What Shapes an Antibody Interface on a Bradyrhizobium Protease-Family Protein

The surface covered by this antibody Fv combined a helical stretch, neighbouring strands and several loops, with charged and nonpolar side chains intermixed. It belonged to a ubiquitin-like protease family profile domain-containing protein from Bradyrhizobium, of which the sequence shown may be a single domain.

Target: MADFLFLPVNDASATDLNRRGSHWSFLLVDRRVRGRLVAYHYDSVLGYNDRFAATIAERVGANLQDAPISQQRNEYDCGVFVVDGTRALVSRLAAGPQPDLNLRNLVVDRRAL

Starting design: VH: QVQLVQSGGGVVQPGRSLKLSCLASGYDATLYNANWVKQRPGRGLEWIGRINLAKDELHYNQDFKDRFTISRDKSKNTLYLQMNSLRPEDTAVYYCARLRHMRFNDWGQGTLVTVSS VL: DIQMTQSPSTLSASVGDRVTITCKASENSDGFRSWYQQKPGKAPKLLIYGTTSLQTGVPSRFSGSGSGTDFTLTISSLQPDDFATYYCGQTDDYSDTFGQGTKVEVK

This is the structural model for those sequences.
Amino acid sequence: MADFLFLPVNDASATDLNRRGSHWSFLLVDRRVRGRLVAYHYDSVLGYNDRFAATIAERVGANLQDAPISQQRNEYDCGVFVVDGTRALVSRLAAGPQPDLNLRNLVVDRRAL
Amino acid sequence: QVQLVQSGGGVVQPGRSLKLSCLASGYDATLYNANWVKQRPGRGLEWIGRINLAKDELHYNQDFKDRFTISRDKSKNTLYLQMNSLRPEDTAVYYCARLRHMRFNDWGQGTLVTVSS
Amino acid sequence: DIQMTQSPSTLSASVGDRVTITCKASENSDGFRSWYQQKPGKAPKLLIYGTTSLQTGVPSRFSGSGSGTDFTLTISSLQPDDFATYYCGQTDDYSDTFGQGTKVEVK
Repeated sequence: MADFLFLPVNDASATDLNRRGSHWSFLLVDRRVRGRLVAYHYDSVLGYNDRFAATIAERVGANLQDAPISQQRNEYDCGVFVVDGTRALVSRLAAGPQPDLNLRNLVVDRRAL
Repeated sequence: QVQLVQSGGGVVQPGRSLKLSCLASGYDATLYNANWVKQRPGRGLEWIGRINLAKDELHYNQDFKDRFTISRDKSKNTLYLQMNSLRPEDTAVYYCARLRHMRFNDWGQGTLVTVSS
Repeated sequence: DIQMTQSPSTLSASVGDRVTITCKASENSDGFRSWYQQKPGKAPKLLIYGTTSLQTGVPSRFSGSGSGTDFTLTISSLQPDDFATYYCGQTDDYSDTFGQGTKVEVK
């Protein structure tokens, strides 16, 4: 099994038709210690996807933790934060055994999408 | 690492109003999903309501929504509970609490309100 | 409206006992289930979240289990520090409900 999983998180709901998936965040699931999975939730609008992240973490059997990420200042850049955040974390994971998981200073670039 | 520090309690007469405060401090002290919880002496916990900062939503327990108002001052990182038309049964300790990933991780120390003639 | 019913309301126990507290939701839902400990004059403290997950810093003698409408808190070997009142809770986006509490007291 891969040591790390990246899982998208969306606020879409099958039971609330007014919730059509307006916001994306992501989980980084660390699977390096069997029986002790940890999910880090990166949400550029802090608190927005808490329920959906908690649902996914419960289903995969991971202990859910909040993770620092820079906060978006508009209503539409969440996808950019997911892509750029994922790229940064993948780069750090490739570089060594103790990656810095803190994205508090993440700078996003919409044009690079 | 976040601390919730409460103030504003005291003894008041029935029919009066009182405003409770909850200051969040510390690193990462964002008050998203901030809540008020009531506990009458010798009784259980009763959720009053929450403000969801991320979605700009207020949710109330039906039993409180006619007399109690939750608000916040973003510049001061402070949560408020405005309690109007107070009754003796409102005598309780009031907690502020922060909901994070669907659990109450952080609680204030509690504020005693006594409604007495 | 979801109602949370705890049993028993009061439980007398001795140090070393296995203690089980149960909570029943009035209907099945996607709500999140937690357990809290409260000592006199103190705010509640989170023990278990997501039905089974142990909060950081909580001793491993505490465990949670359950499915559907029924869930439990177990203390495998009661310690002196564990005499307290315990609350179950259920949280969704719109509301929270707590059980009425279970007081665990010295036998």

All structures and effects on binding came from a model's predictions, and none was measured. Binder residues are labelled VH or VL, and all others belong to the target. Numbering runs sequentially along each chain. Each mutant was compared with the parent, the best design up to that point.

1. The first edit was VH His101 to Thr, in CDR-H3. The histidine had hydrogen-bonded to His41 and Asp50 and packed against Leu64 and Asp66. The mutant was predicted to bind better and became the parent. Threonine gave up the side-chain hydrogen bonds, but kept a backbone bond to Asp50 and lay against Leu64, Gln65 and Asp66. A compact residue may have fitted this pose more easily, though the contacts did not clearly explain the gain.

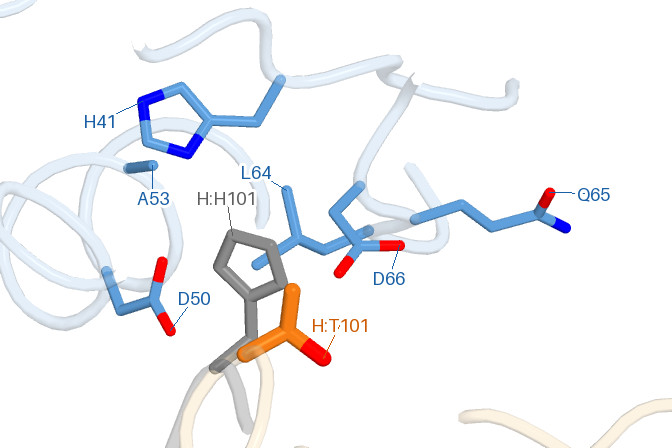
VH His101 to Thr near His41, Asp50, Leu64 and Asp66, with the old side chain gray, the new one orange and target residues blue. Here and below, any dashes link polar atoms that lie close in one sampled model; the text goes by what most predictions agree on, which may be fewer bonds.

2. This mutant combined VH Arg100 to Lys, VL Thr56 to His and VL Asp93 to Ala. The arginine had formed a salt bridge with Asp66 and the aspartate one with Arg51, while the threonine grazed Gln65. The set was computed to be highly unfavorable, and no reliable pose emerged. Removing the charge opposite Arg51 was a plausible cause, but was not tested alone.

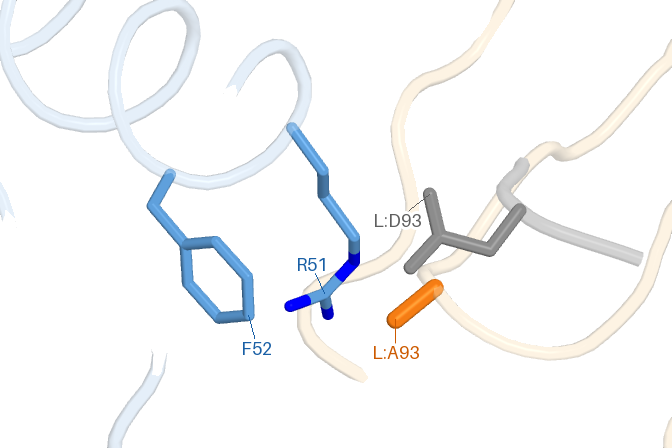
VL Asp93 to Ala beside Arg51 and Phe52.

3. Next came VH Thr30 to Ser, VL Phe32 to Ser and VL Tyr49 to Asn. The phenylalanine had rested on helix residues Arg51, Ala54 and Thr55, the framework tyrosine had brushed Asn63 and Leu64, and the threonine had no consistent contact. The mutant came out far behind in the prediction. It could not be placed confidently, perhaps because small polar groups could not replace the aromatic cover on the helix.

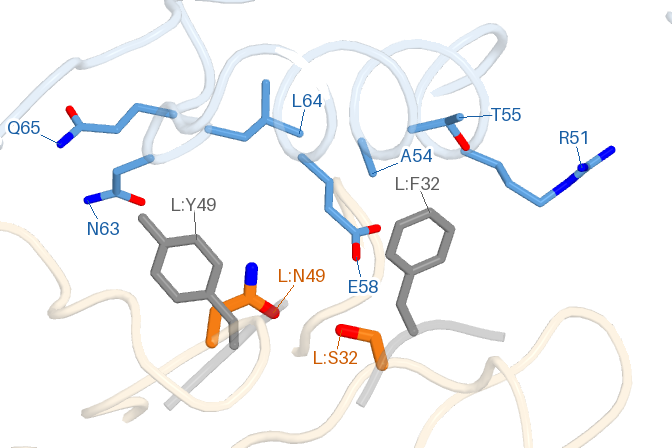
VL Phe32 to Ser and VL Tyr49 to Asn near Arg51, Ala54, Thr55, Asn63 and Leu64.

4. VH Arg100 to Lys was joined by VL Tyr49 to Leu and VL Ser53 to Arg. The old residues had, respectively, paired with Asp66, skimmed Asn63 and Leu64, and hydrogen-bonded to Asn63. A weaker binder was expected. Lysine preserved the Asp66 salt bridge, and the new arginine bonded to Asn63 and paired with Glu58, which the leucine scarcely reached. Elsewhere, VH Tyr32 gained a hydrogen bond to Asp66, while VH Ala54 left Tyr48. The added polar contacts apparently did not repay the lost packing.

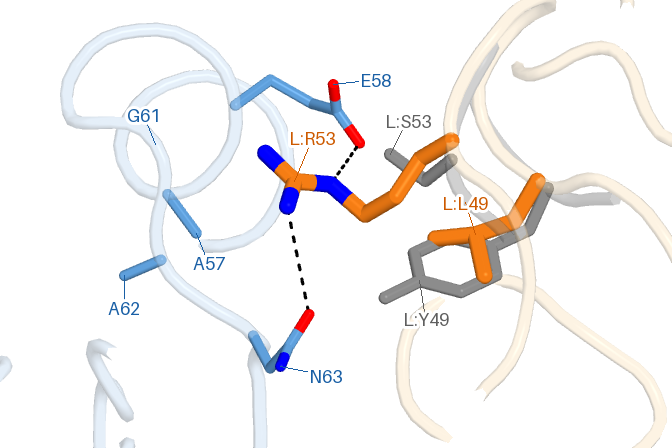
VL Ser53 to Arg and VL Tyr49 to Leu near Glu58, Gly61 and Asn63, with the old binder overlaid on the new pose.

5. The edits were VH Tyr27 to Phe, VL Phe32 to Leu and VL Tyr49 to Asp. VH Tyr27 had packed on and hydrogen-bonded to Arg104, VL Phe32 had covered the helix, and VL Tyr49 had lightly touched Asn63 and Leu64. Together they were predicted to be deleterious. Neither the new phenylalanine nor the leucine held a stable contact, and the aspartate bonded to Asn63 as VL Ser53 let go of it. Hydrophobicity alone may have been insufficient against the helix.

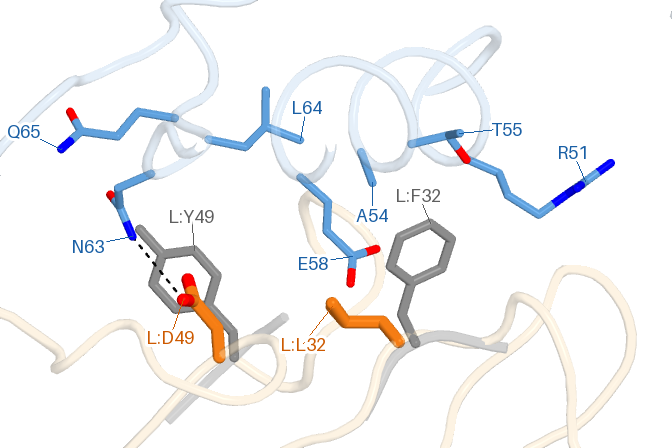
VL Phe32 to Leu and VL Tyr49 to Asp near Arg51, Ala54, Thr55 and Asn63.

6. VL Asp93 to Glu lengthened the CDR-L3 residue that had packed against Arg51 and paired with its charge. This lone edit was predicted to bind far worse, with no dependable pose. Since the charge was unchanged, the site probably required the carboxylate at aspartate's shorter reach.

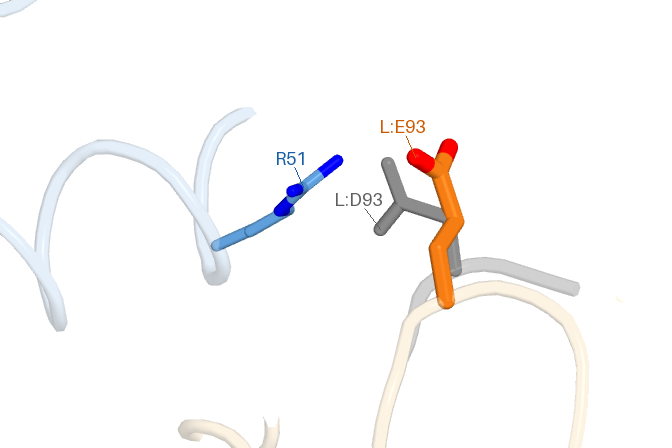
VL Asp93 to Glu beside Arg51.

7. VH Tyr32 to Thr, VH Arg100 to Ser and VL Phe32 to Thr replaced residues that had met Leu46, Asp66 and the helix, respectively. The mutant was expected to be a much weaker binder. Its placement was uncertain, and losing a salt bridge and aromatic packing together may have left too little support.

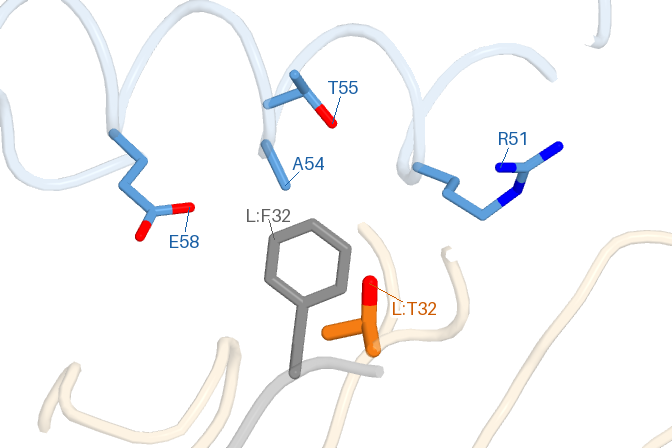
VL Phe32 to Thr near Arg51, Ala54, Thr55 and Glu58.

8. VH Tyr27 to Asp altered the CDR-H1 residue lying on Arg104, and VH Glu57 to Arg altered one without a regular partner. The pair was computed to be unfavorable. Neither replacement engaged the target steadily. Despite its complementary charge, aspartate did not pair with Arg104, suggesting that a broad ring suited that arginine better.

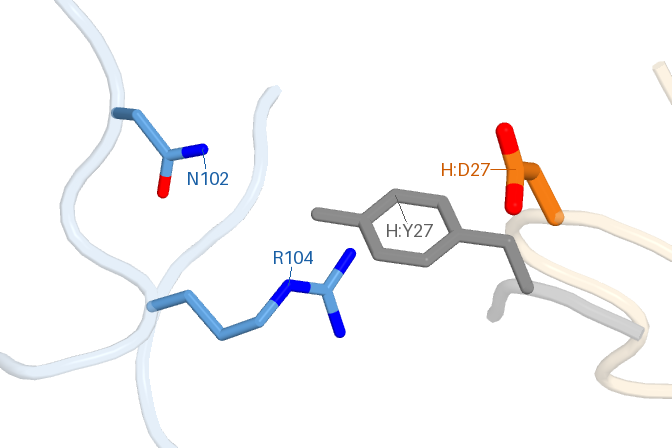
VH Tyr27 to Asp near Asn102 and Arg104.

9. This mutant carried VH Asp28 to Arg, VH Ala54 to Val and VH Thr101 to His. The aspartate had made no lasting contact, the alanine had touched Tyr48, and the threonine had lain along Leu64 to Asp66, its backbone bonded to Asp50. It came out ahead in the prediction, and all three edits were carried forward. In a shifted pose, VH Arg28 paired with Asp66, packed on Leu46 and Pro68, and hydrogen-bonded to the backbone of Ala67 and Ile69. Valine stayed on Tyr48, histidine regained its bonds to His41 and Asp50, and VH Arg100 added a salt bridge to Asp50. VH Lys55 lost its packing on Tyr48, as did VH Met102 on Asp50. Arginine's long stem and multiple hydrogen-bond donors plausibly suited this loop, although its contribution was not isolated.

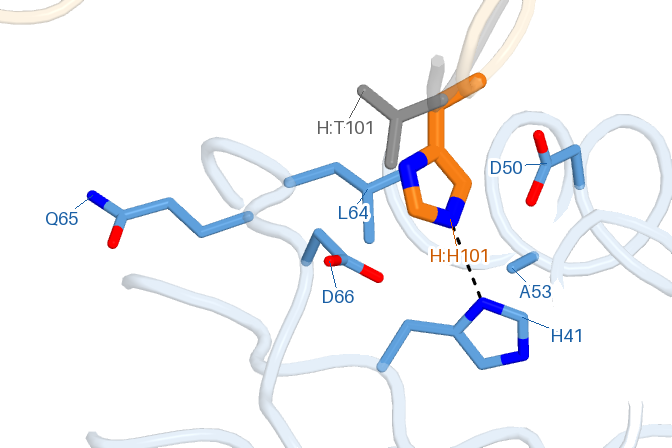
VH Thr101 to His near His41, Asp50, Leu64 and Asp66.

10. VH Met102 to Glu, VL Thr51 to Lys and VL Asp93 to Glu were made together. The methionine had packed on Arg51 and Ala54, the threonine had just reached Glu58, and the aspartate had paired with Arg51. The prediction put this mutant far behind. The pose moved, and VH Glu102 paired with Arg51 but left Ala54. VL Glu93 only grazed Arg19 and Arg51, and the lysine found no partner. Given mutant 6, VL Glu93 could have accounted for much of the loss.

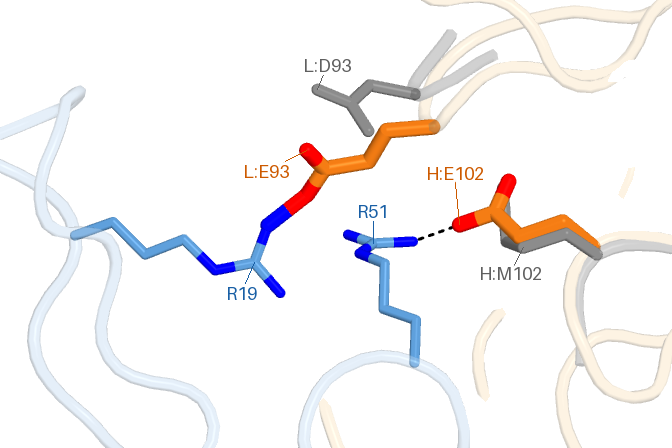
VH Met102 to Glu and VL Asp93 to Glu near Arg19 and Arg51, with the old binder overlaid on the new pose.

11. VH Tyr32 to Thr shrank a residue resting on Leu46 and Gly47, while VL Tyr94 to Asp changed one with no persistent contact. The pair was predicted to be beneficial and gave the next parent. Threonine kept the same packing and aspartate stayed clear of the target, so the contacts left the gain unexplained. The ring at VH position 32 seemed dispensable, pointing to the other edits in mutant 7 as likelier culprits.

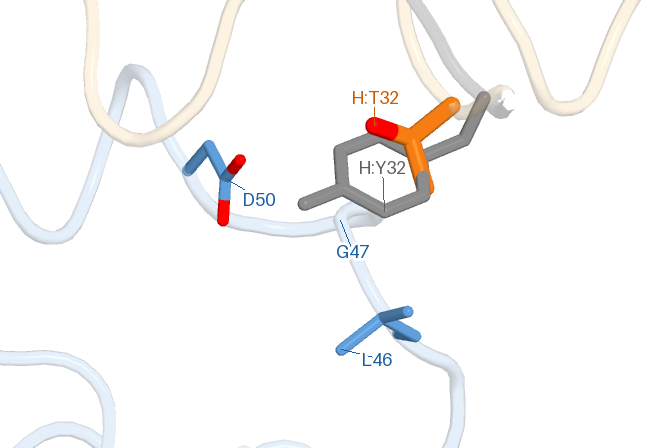
VH Tyr32 to Thr near Leu46, Gly47 and Asp50.

12. VL Gly50 to Arg placed a long side chain in CDR-L2, where glycine had barely met Glu58. The edit was computed to be strongly deleterious, and no credible pose was found. Although an acid lay nearby, there was probably too little room beside the helix.

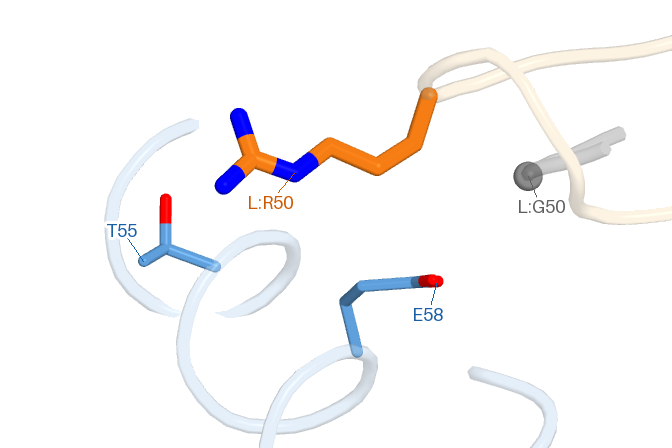
VL Gly50 to Arg near Thr55 and Glu58.

13. VH Leu53 to His changed a CDR-H2 residue in faint contact with Leu46. It was predicted to be neutral, and the parent was retained. Histidine hydrogen-bonded to the Leu46 backbone and packed on Tyr48, gains perhaps offset by the cost of shedding water from a polar ring.

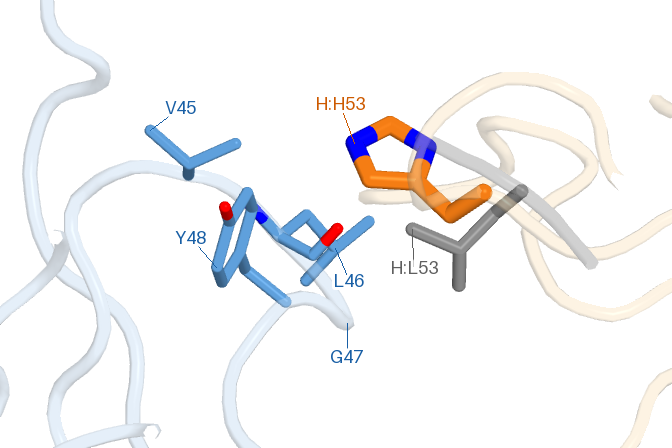
VH Leu53 to His near Val45, Leu46, Gly47 and Tyr48.

14. The edits were VH Leu53 to Asn, VH Lys55 to Met and VH Met102 to Asp. The leucine had brushed Leu46, the lysine had sat near the like charge of Arg19, and the methionine had covered Arg51 and Ala54. Much weaker binding was predicted. The pose shifted, leaving asparagine with glancing contacts, the new methionine with none that held, and aspartate on Arg51 alone. VH Thr32 also lost Leu46, and VL Phe32 lost Thr55. As in mutant 10, an acid at VH position 102 may have sacrificed useful nonpolar packing.

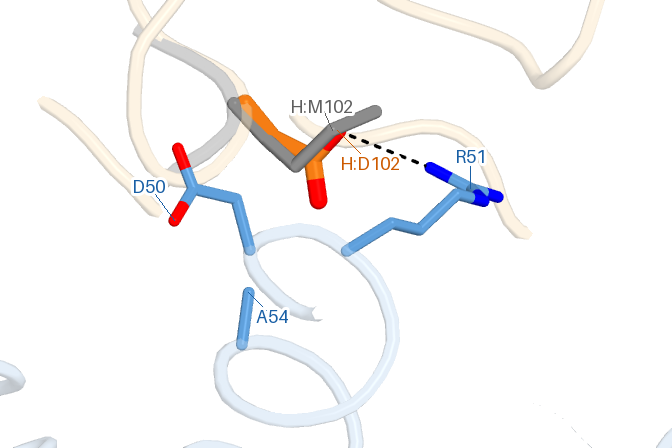
VH Met102 to Asp near Asp50, Arg51 and Ala54.

15. VH Tyr27 to Phe removed the hydroxyl from a ring packed on Arg104. Predicted binding was essentially unchanged, and the parent stayed. Phenylalanine lay against both Arg104 and Pro68, suggesting that the ring mattered more than the hydroxyl in this pose.

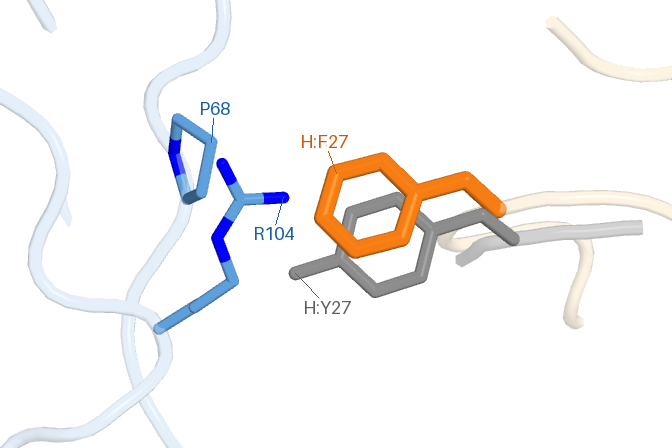
VH Tyr27 to Phe near Pro68 and Arg104.

The best design overall was mutant 11, which had a confidently modelled interface and was predicted to bind far better than the start. Its net edits were VH Asp28 to Arg, VH Tyr32 to Thr, VH Ala54 to Val and VL Tyr94 to Asp.

Final design: VH: QVQLVQSGGGVVQPGRSLKLSCLASGYRATLTNANWVKQRPGRGLEWIGRINLVKDELHYNQDFKDRFTISRDKSKNTLYLQMNSLRPEDTAVYYCARLRHMRFNDWGQGTLVTVSS VL: DIQMTQSPSTLSASVGDRVTITCKASENSDGFRSWYQQKPGKAPKLLIYGTTSLQTGVPSRFSGSGSGTDFTLTISSLQPDDFATYYCGQTDDDSDTFGQGTKVEVK

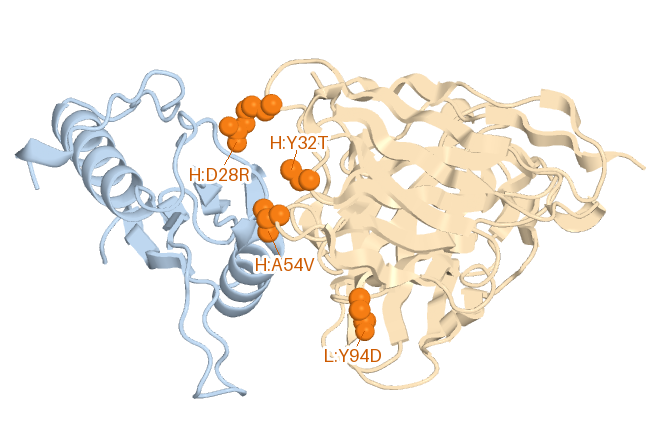
The final complex, with the target pale blue, the binder pale orange and side chains that differ from the start as orange spheres.

The predictions favored arginines at VH positions 28 and 100, facing the acidic patch of Asp66 and Asp50, and specifically aspartate at VL position 93, opposite Arg51. They supported VL Phe32 and VH Met102 against the helix, an aromatic ring at VH position 27 on Arg104, and compact VH Thr32 and VH Val54 along Leu46 to Tyr48, though much of this evidence came from combined edits. VH position 101 accepted histidine or threonine, depending on context. The strand at Asn63 and Leu64 was held by hydrogen bonds from VL Ser53, VL Tyr49 and VH Arg103. The clearest things to avoid were glutamate at VL position 93 and arginine at VL position 50. More tentatively, the predictions disfavored acids at VH positions 27 and 102, and any exchange of helix packing for an extra charge pair.